Researcher: The target is a superoxide dismutase family protein from an Actinomycetota bacterium: MPRLRTAALTLLAATTLAACGGNDPEAAGEGMTAPLVDANGTGKGTVTIAFDDKAATVTVKATGLAPGLHGFHVHKTGVCEPDSADPAKPETKGAFLSAEGHLAKEGQSHGDHDGDLPSLLVQEDGSAELVATSDRLTRADVLDDDGSAIMIHEMPDNFGNVPDRYTPTLDDTTKKTGDAGSRVACAVLEG

The starting minibinder has 63 residues: QISLFFFFLLNYFKPYRRRQRQQQKREQRKQELEEKLKEAMKQGDIKGVIKAIEALEDLEYYW

Predicted structure:
């Protein structure tokens, strides 16, 4: 019993130290911190979201990613399933597809979805940090019973900025998703 | 002790419950948009038709 209590206190203290290391997010209002994981369950860092009466602040600290720009979004459904079917096209399977599309209201286009965020720049050592504010993310939409998923994609996001002079036709992948590719890391946001 | 086990079971099935609820919301929204499309077509509301078609296409989002 004493050794089990000591081990539990050590784990709790380590958890508390990690939480205390981010003291400033608590001053920014109610929020949460969630782990980022890849499809193998490997930790890829953390995401913190905090809300005040004007905006949400998203803080990402990522590791172990490929260098370069990565699409970075909030998705509609708070699940991070490593092998799942796309609910809209069940024959399509892949990592984190059951998180569905970007968090959005009806009529929003890619680049202007509520869940569209600045892309993540990953350094040569595989690390990245980002702090982004958004007045389109609300606690009610992000932390509802369905939750939300923070998603890091494989490729850069086009932000919907693909003028007709680039191509005479624009497919749905490019127009609706930003052509950011597969989903490489996921964190569940929930209340 | 029973409360802890109950919480474990609820969290274990949480992804399934979320998928099912989202599927139900999607189907309900699809039906609403199909009704809006039908009404806009009857009224000759061209902007309403375009808006409803675009919203229906967004429900088939896959990535």
């Amino acid at each position: 019993m004493p050794r089990l209590r000591t081990a539990a206190l050590t784990l709790l203290a380590a958890t508390t130290l990690a939480a205390c290391g981010g003291n400033d997010p608590e001053a920014a209002g109610e929020g949460m911190t969630a782990p980022l994981v890849d499809a193998n369950g490997t930790g890829k860092g953390t995401v913190t979201i905090a809300f005040d009466d004007k905006a949400a602040t998203v803080t990402v600290k990522a590791t172990g990613l490929a260098p370069g720009l990565h699409g970075f979004h909030v998705h509609k459904t708070g699940v991070c399933e490593p092998d799942s079917a796309d609910p809209a096209k069940p024959e399509t399977k892949g990592a984190f597809l059951s998180a569905e599309g970007h968090l959005a209201k009806e009529g929003q286009s890619h680049g202007d979805h509520d869940g569209d965020l600045p892309s993540l720049l990953v350094q040569e050592d595989g690390s990245a940090e980002l702090v982004a504010t958004s007045d389109r993310l609300t606690r009610a939409d992000v932390l509802d019973d369905d939750g939300s998923a923070i998603m890091i994609h494989e490729m850069p996001d086009n932000f919907g900025n693909v003028p007709d002079r680039y191509t005479p036709t624009l497919d749905d992948t490019t127009k609706k998703t930003g052509d950011a590719g597969s989903r490489v890391a996921c964190a569940v946001l929930e209340g | 002790q029973i409360s802890l086990f109950f919480f474990f079971l609820l969290n274990y099935f949480k992804p399934y419950r979320r998928r099912q609820r989202q599927q139900q919301k999607r189907e309900q929204r699809k039906q609403e948009l199909e009704e809006k499309l039908k009404e806009a077509m009857k009224q000759g509301d061209i902007k309403g038709v375009i808006k409803a078609i675009e919203a229906l296409e967004d429900l088939e989002y896959y990535w």

Where does it sit?

Modeller: Its first helix lays lysines and arginines against the target's acidic Glu81, Glu100, Glu106, Asp146 and Glu190. Its second helix and tail meet target Lys176 and Thr177. Residues numbered above 63 are always the target's, and the rest here are the binder's. All structures and outcomes are computed, with no experimental confirmation.

Researcher: Is E57M with Y62I harmful or helpful?

Modeller: Neither, the prediction suggests. Glu57 only grazes Lys176, and methionine finds no lasting contact. Ile62 rests against Asp86, which tyrosine merely brushes, but the starting sequence remains the working design.

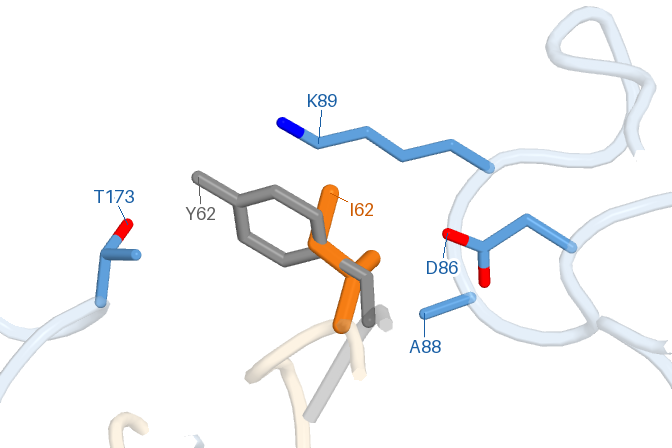
Y62I near target Asp86, Ala88 and Lys89, with the old side chain gray, the new one orange and target residues blue. Only one of the repeated predictions is pictured each time, with dashes for its possible hydrogen bonds; some don't hold up in repeat predictions, and the text doesn't count them.

Researcher: Will the target be bound less tightly after E57Y and Y61R?

Modeller: Yes, less tightly in the model, with no reliable placement. Tyr61 lies against Lys176 and Thr177 and hydrogen-bonds to the lysine's backbone. Arginine may be repelled there, especially with the acidic Glu57 gone.

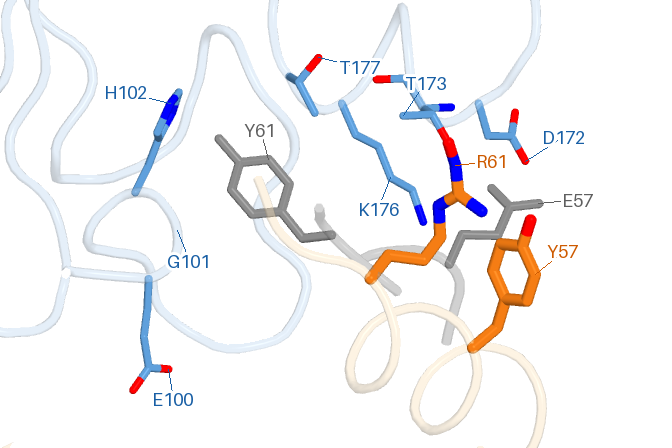
Y61R and E57Y with target Asp172, Lys176 and Thr177.

Researcher: How does binding shift, if at all, with K14Y and E57V?

Modeller: Predicted binding shifts sharply downward, and the binder's position becomes uncertain. Lys14 forms a salt bridge with Glu190, which tyrosine cannot do. That seems the likelier cause, since position 57 has already tolerated methionine.

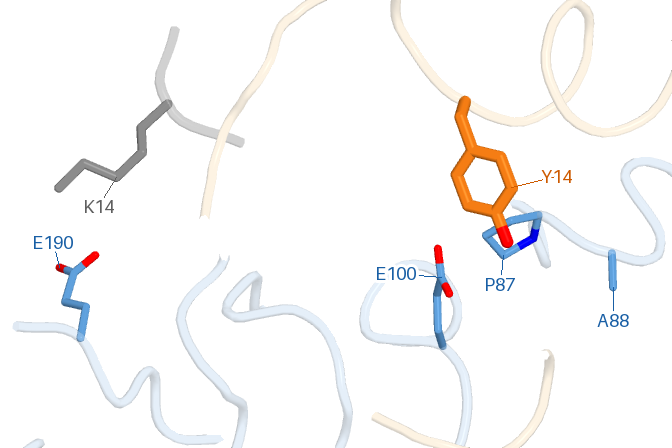
K14Y laid onto the earlier pose, with target Glu100 and Glu190.

Researcher: Do R18A, E57H and Y61L give the target a stronger partner than the working design?

Modeller: No, a far weaker one is predicted, without a dependable structure. Arg18 pairs with Glu190 and hydrogen-bonds to the backbones of Gly78, Asp145 and Asp146. Alanine's methyl group can do none of this, though losing Tyr61's contacts may also matter.

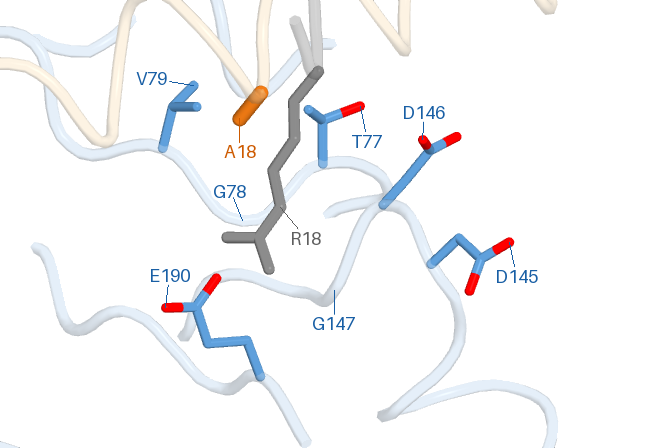
R18A with target Gly78, Asp145, Asp146 and Glu190.

Researcher: Are L10A, E57A and W63N likely to harm binding?

Modeller: No, they are predicted to be neutral, and are not kept. Position 10 has no stable contact either way, and Ala57 still grazes Lys176. Asn63 gives up tryptophan's packing on Thr177 and backbone bond to Arg183, while Tyr61 gains Thr173. The large ring looks dispensable.

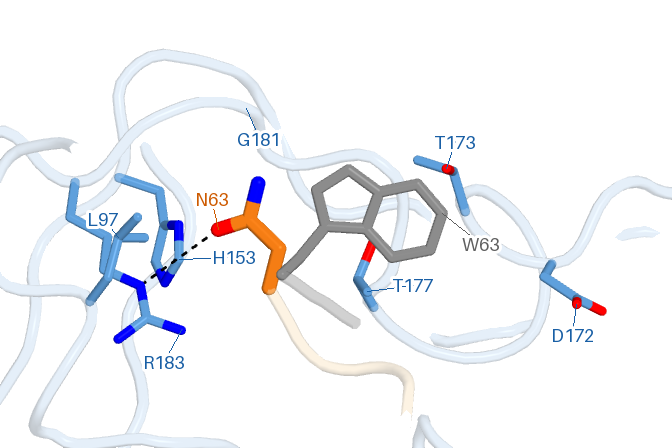
W63N with target His153, Thr177 and Arg183.

Researcher: Is K14R with R29V harmful or helpful?

Modeller: Very harmful, by the prediction, which cannot settle on an arrangement. Valine cannot reproduce Arg29's salt bridge with Glu106. Arg14 keeps the positive charge but may fit Glu190 differently, so either could be responsible.

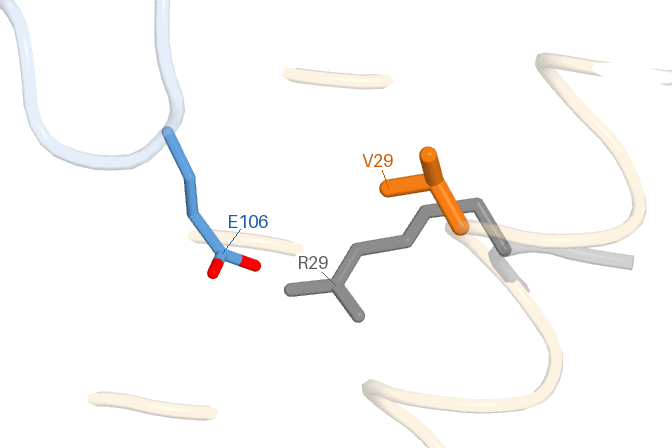
R29V laid onto the earlier pose, with target Glu106.

Researcher: Will the target be bound less tightly after P15N and W63N?

Modeller: No, more tightly in the model, and this becomes the working design. Pro15 touches Val79, whereas Asn15 also reaches Glu81, and removing proline may ease the helix. Asn63 only skims Gly101 and His102, and Tyr61 leaves Thr177. W63N's earlier neutral round points toward P15N without isolating it.

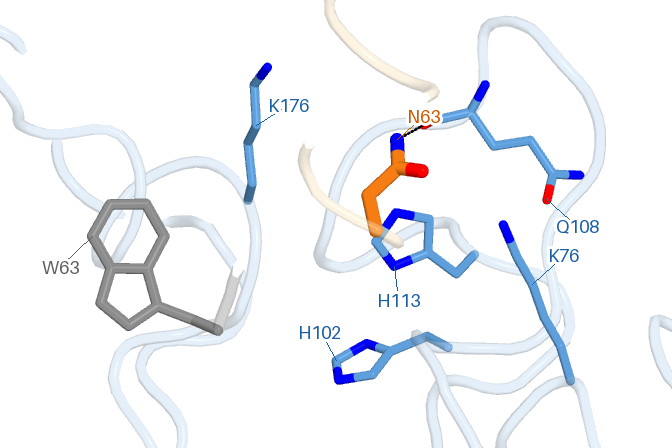
W63N with target His102 and Gln108, the old binder laid onto the new pose.

Researcher: How does binding shift with Y61F and N63L?

Modeller: Predicted binding hardly shifts, so neither is kept. Without the hydroxyl, Phe61 loses the hydrogen bond Tyr61 now makes to Asp172, but lies against Lys176 and Thr177, perhaps a fair exchange. Leu63 makes only glancing contacts, like asparagine.

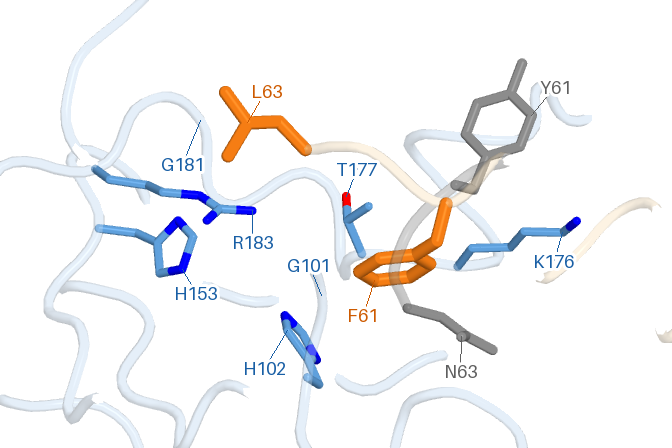
N63L and Y61F with target Lys176, Thr177 and Arg183, the old binder laid onto the new pose.

Researcher: Do R19N, R21N and Y61E give the target a stronger partner?

Modeller: No, a much weaker one is expected, with no trustworthy placement. Arg19 pairs with Glu81, and Arg21 with Asp145 and Asp146. Short, neutral asparagines cannot make those bridges, and Glu61 may put negative charge beside Asp172.

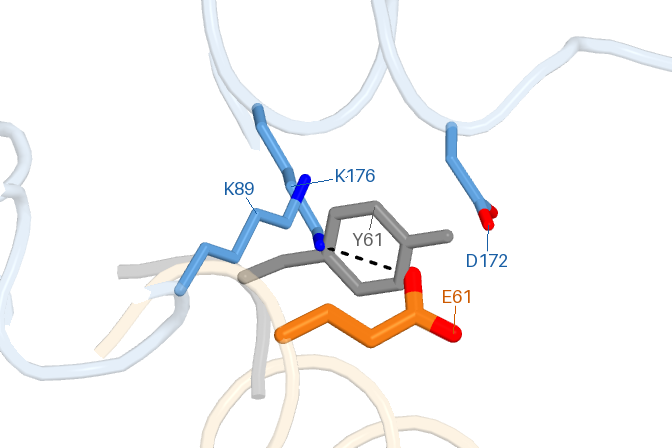
Y61E with target Lys89, Asp172 and Lys176.

Researcher: Are K14A and D58N likely to harm binding?

Modeller: Yes, they are predicted to be severely harmful, leaving the docking unresolved. Each removes a charge from a salt bridge, Lys14's with Glu190 and Asp58's with Lys176. Their shares cannot be separated.

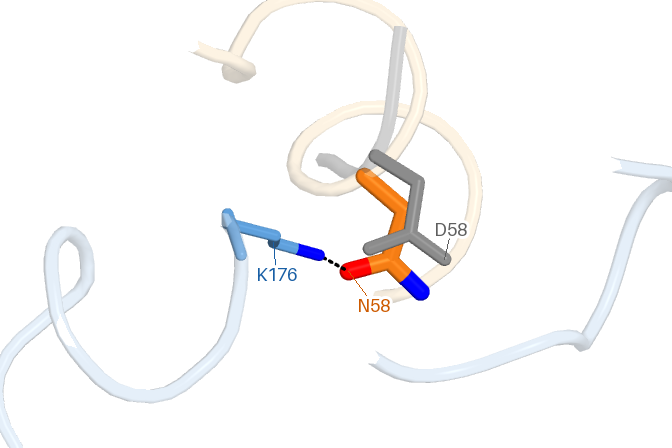
D58N with target Lys176.

Researcher: Are K14Y, A55L and E60H harmful or helpful?

Modeller: Strongly harmful in the model, and no convincing complex emerges. Ala55 and Glu60 only brush Glu106 and Ala88, so suspicion falls again on losing Lys14's bridge, although the bulkier leucine could contribute.

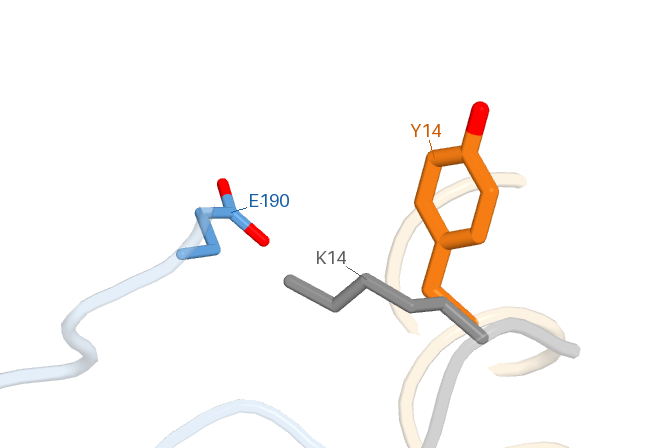
K14Y with target Glu190.

Researcher: Will the target be bound less tightly after R26L and Y61V?

Modeller: No, about equally tightly by prediction, so the working design stays. The binder moves, and Leu26 trades arginine's bridge to Glu100 for nonpolar contact with Pro87 and Ala88. Val61 leaves Asp172 and Lys176 for Asp86 and Glu100, while Gln22 finds Pro87, Ser98 and Glu100. The new contacts may offset the lost ones.

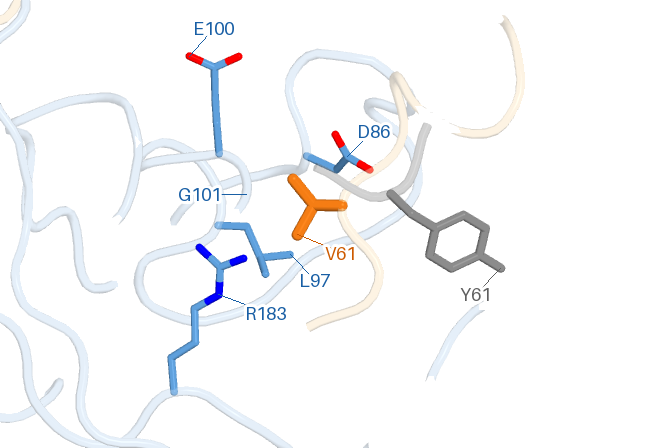
Y61V with target Asp86 and Glu100, the old binder laid onto the new pose.

Researcher: How does binding shift with R18S, E57Q and Y62K?

Modeller: Steeply downward in the prediction, with the fit left in doubt. Serine is too short and uncharged to rebuild Arg18's network. Lysine also replaces a ring that now rests on Pro87, Ala88, Glu100 and Gly101, another possible cost.

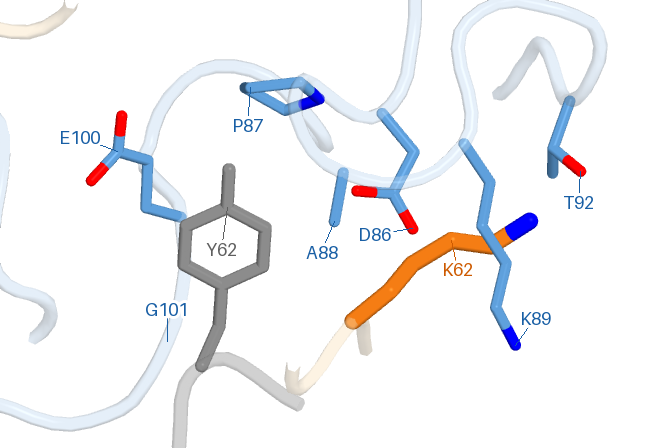
Y62K laid onto the earlier pose, with target Pro87, Ala88 and Glu100.

Researcher: Do E54D and Y62I give the target a stronger partner?

Modeller: Yes, a stronger one is predicted, and both enter the working design. Glu54 has no lasting contact, but the shorter Asp54 makes a salt bridge and a backbone hydrogen bond with Lys176. Ile62 leaves Ala88, adds Asp86 and Leu97, and bonds through its backbone to Arg183. Arg26 and Arg29 also gain packing. Y62I's earlier neutral round hints at Asp54, though the background differs.

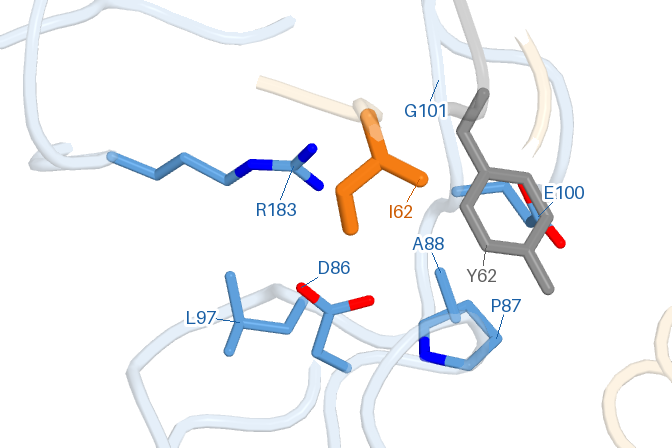
Y62I with target Asp86, Pro87, Leu97 and Arg183.

Researcher: Are R21K and D54G likely to harm binding?

Modeller: Yes, harm is predicted, so neither stays. Lys21 keeps the bridge to Asp146 and adds Asp145, but Gly54 scarcely reaches Lys176, and Arg29 loses its packing on Glu106. The missing aspartate, or glycine loosening the helix, is the likelier cause.

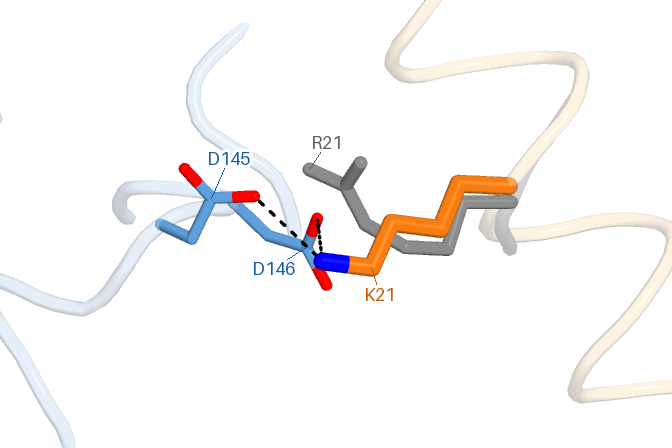
R21K with target Asp145 and Asp146.

Researcher: Are Q22A, Q31K and Y61N harmful or helpful?

Modeller: Helpful, the prediction suggests, and all join the working design. Ala22 exchanges glutamine's contacts with Thr77 and Asp146 for packing on Glu100. Position 31 stays off the interface, Asn61 keeps tyrosine's contacts with Asp172 and Lys176, and Asn63 gains a backbone bond to His153. These changes do not clearly explain the gain.

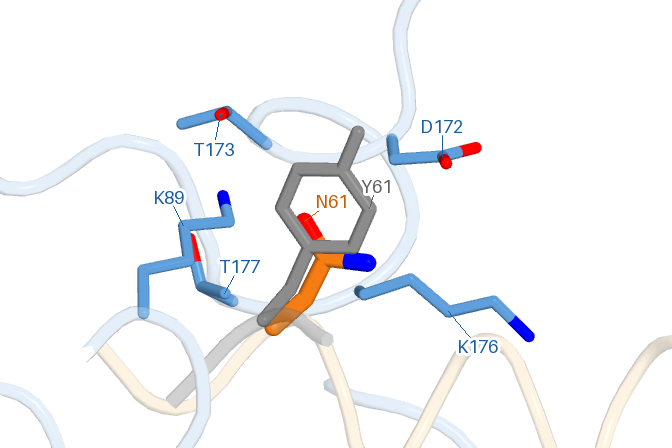
Y61N with target Asp172, Lys176 and Thr177.

Researcher: Which design is best overall?

Modeller: This one, carrying P15N, Q22A, Q31K, E54D, Y61N, Y62I and W63N. Its modelled interface is confident, and its predicted binding is far better than at the start: QISLFFFFLLNYFKNYRRRQRAQQKREQRKKELEEKLKEAMKQGDIKGVIKAIDALEDLENIN

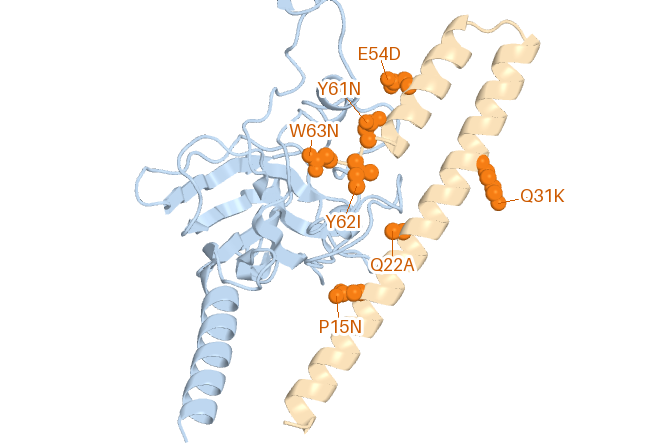
The final complex, target pale blue and binder pale orange, with side chains that differ from the start as orange spheres.

Researcher: What does this target want from a binder?

Modeller: The predictions favor matching charges. On the first helix, Lys14 and Arg18 hold target Glu190, Arg19 meets Glu81, Arg21 and Lys25 meet Asp146, and Arg29 and Lys36 meet Glu106. On the second, Asp54 and Asp58 pair with target Lys176, joined by the more replaceable Glu57.

Elsewhere they favor asparagine at 15, alanine at 22, and a tail without aromatic rings, where Ile62 packs around Pro87 between Asn61 and Asn63. Position 26 accepts arginine or, in a shifted pose, leucine.

They argue against replacing Lys14 or Arg18, removing the acids at 54 or 58, or putting a charge at 61. Every round changes several residues, so each of these preferences is an inference.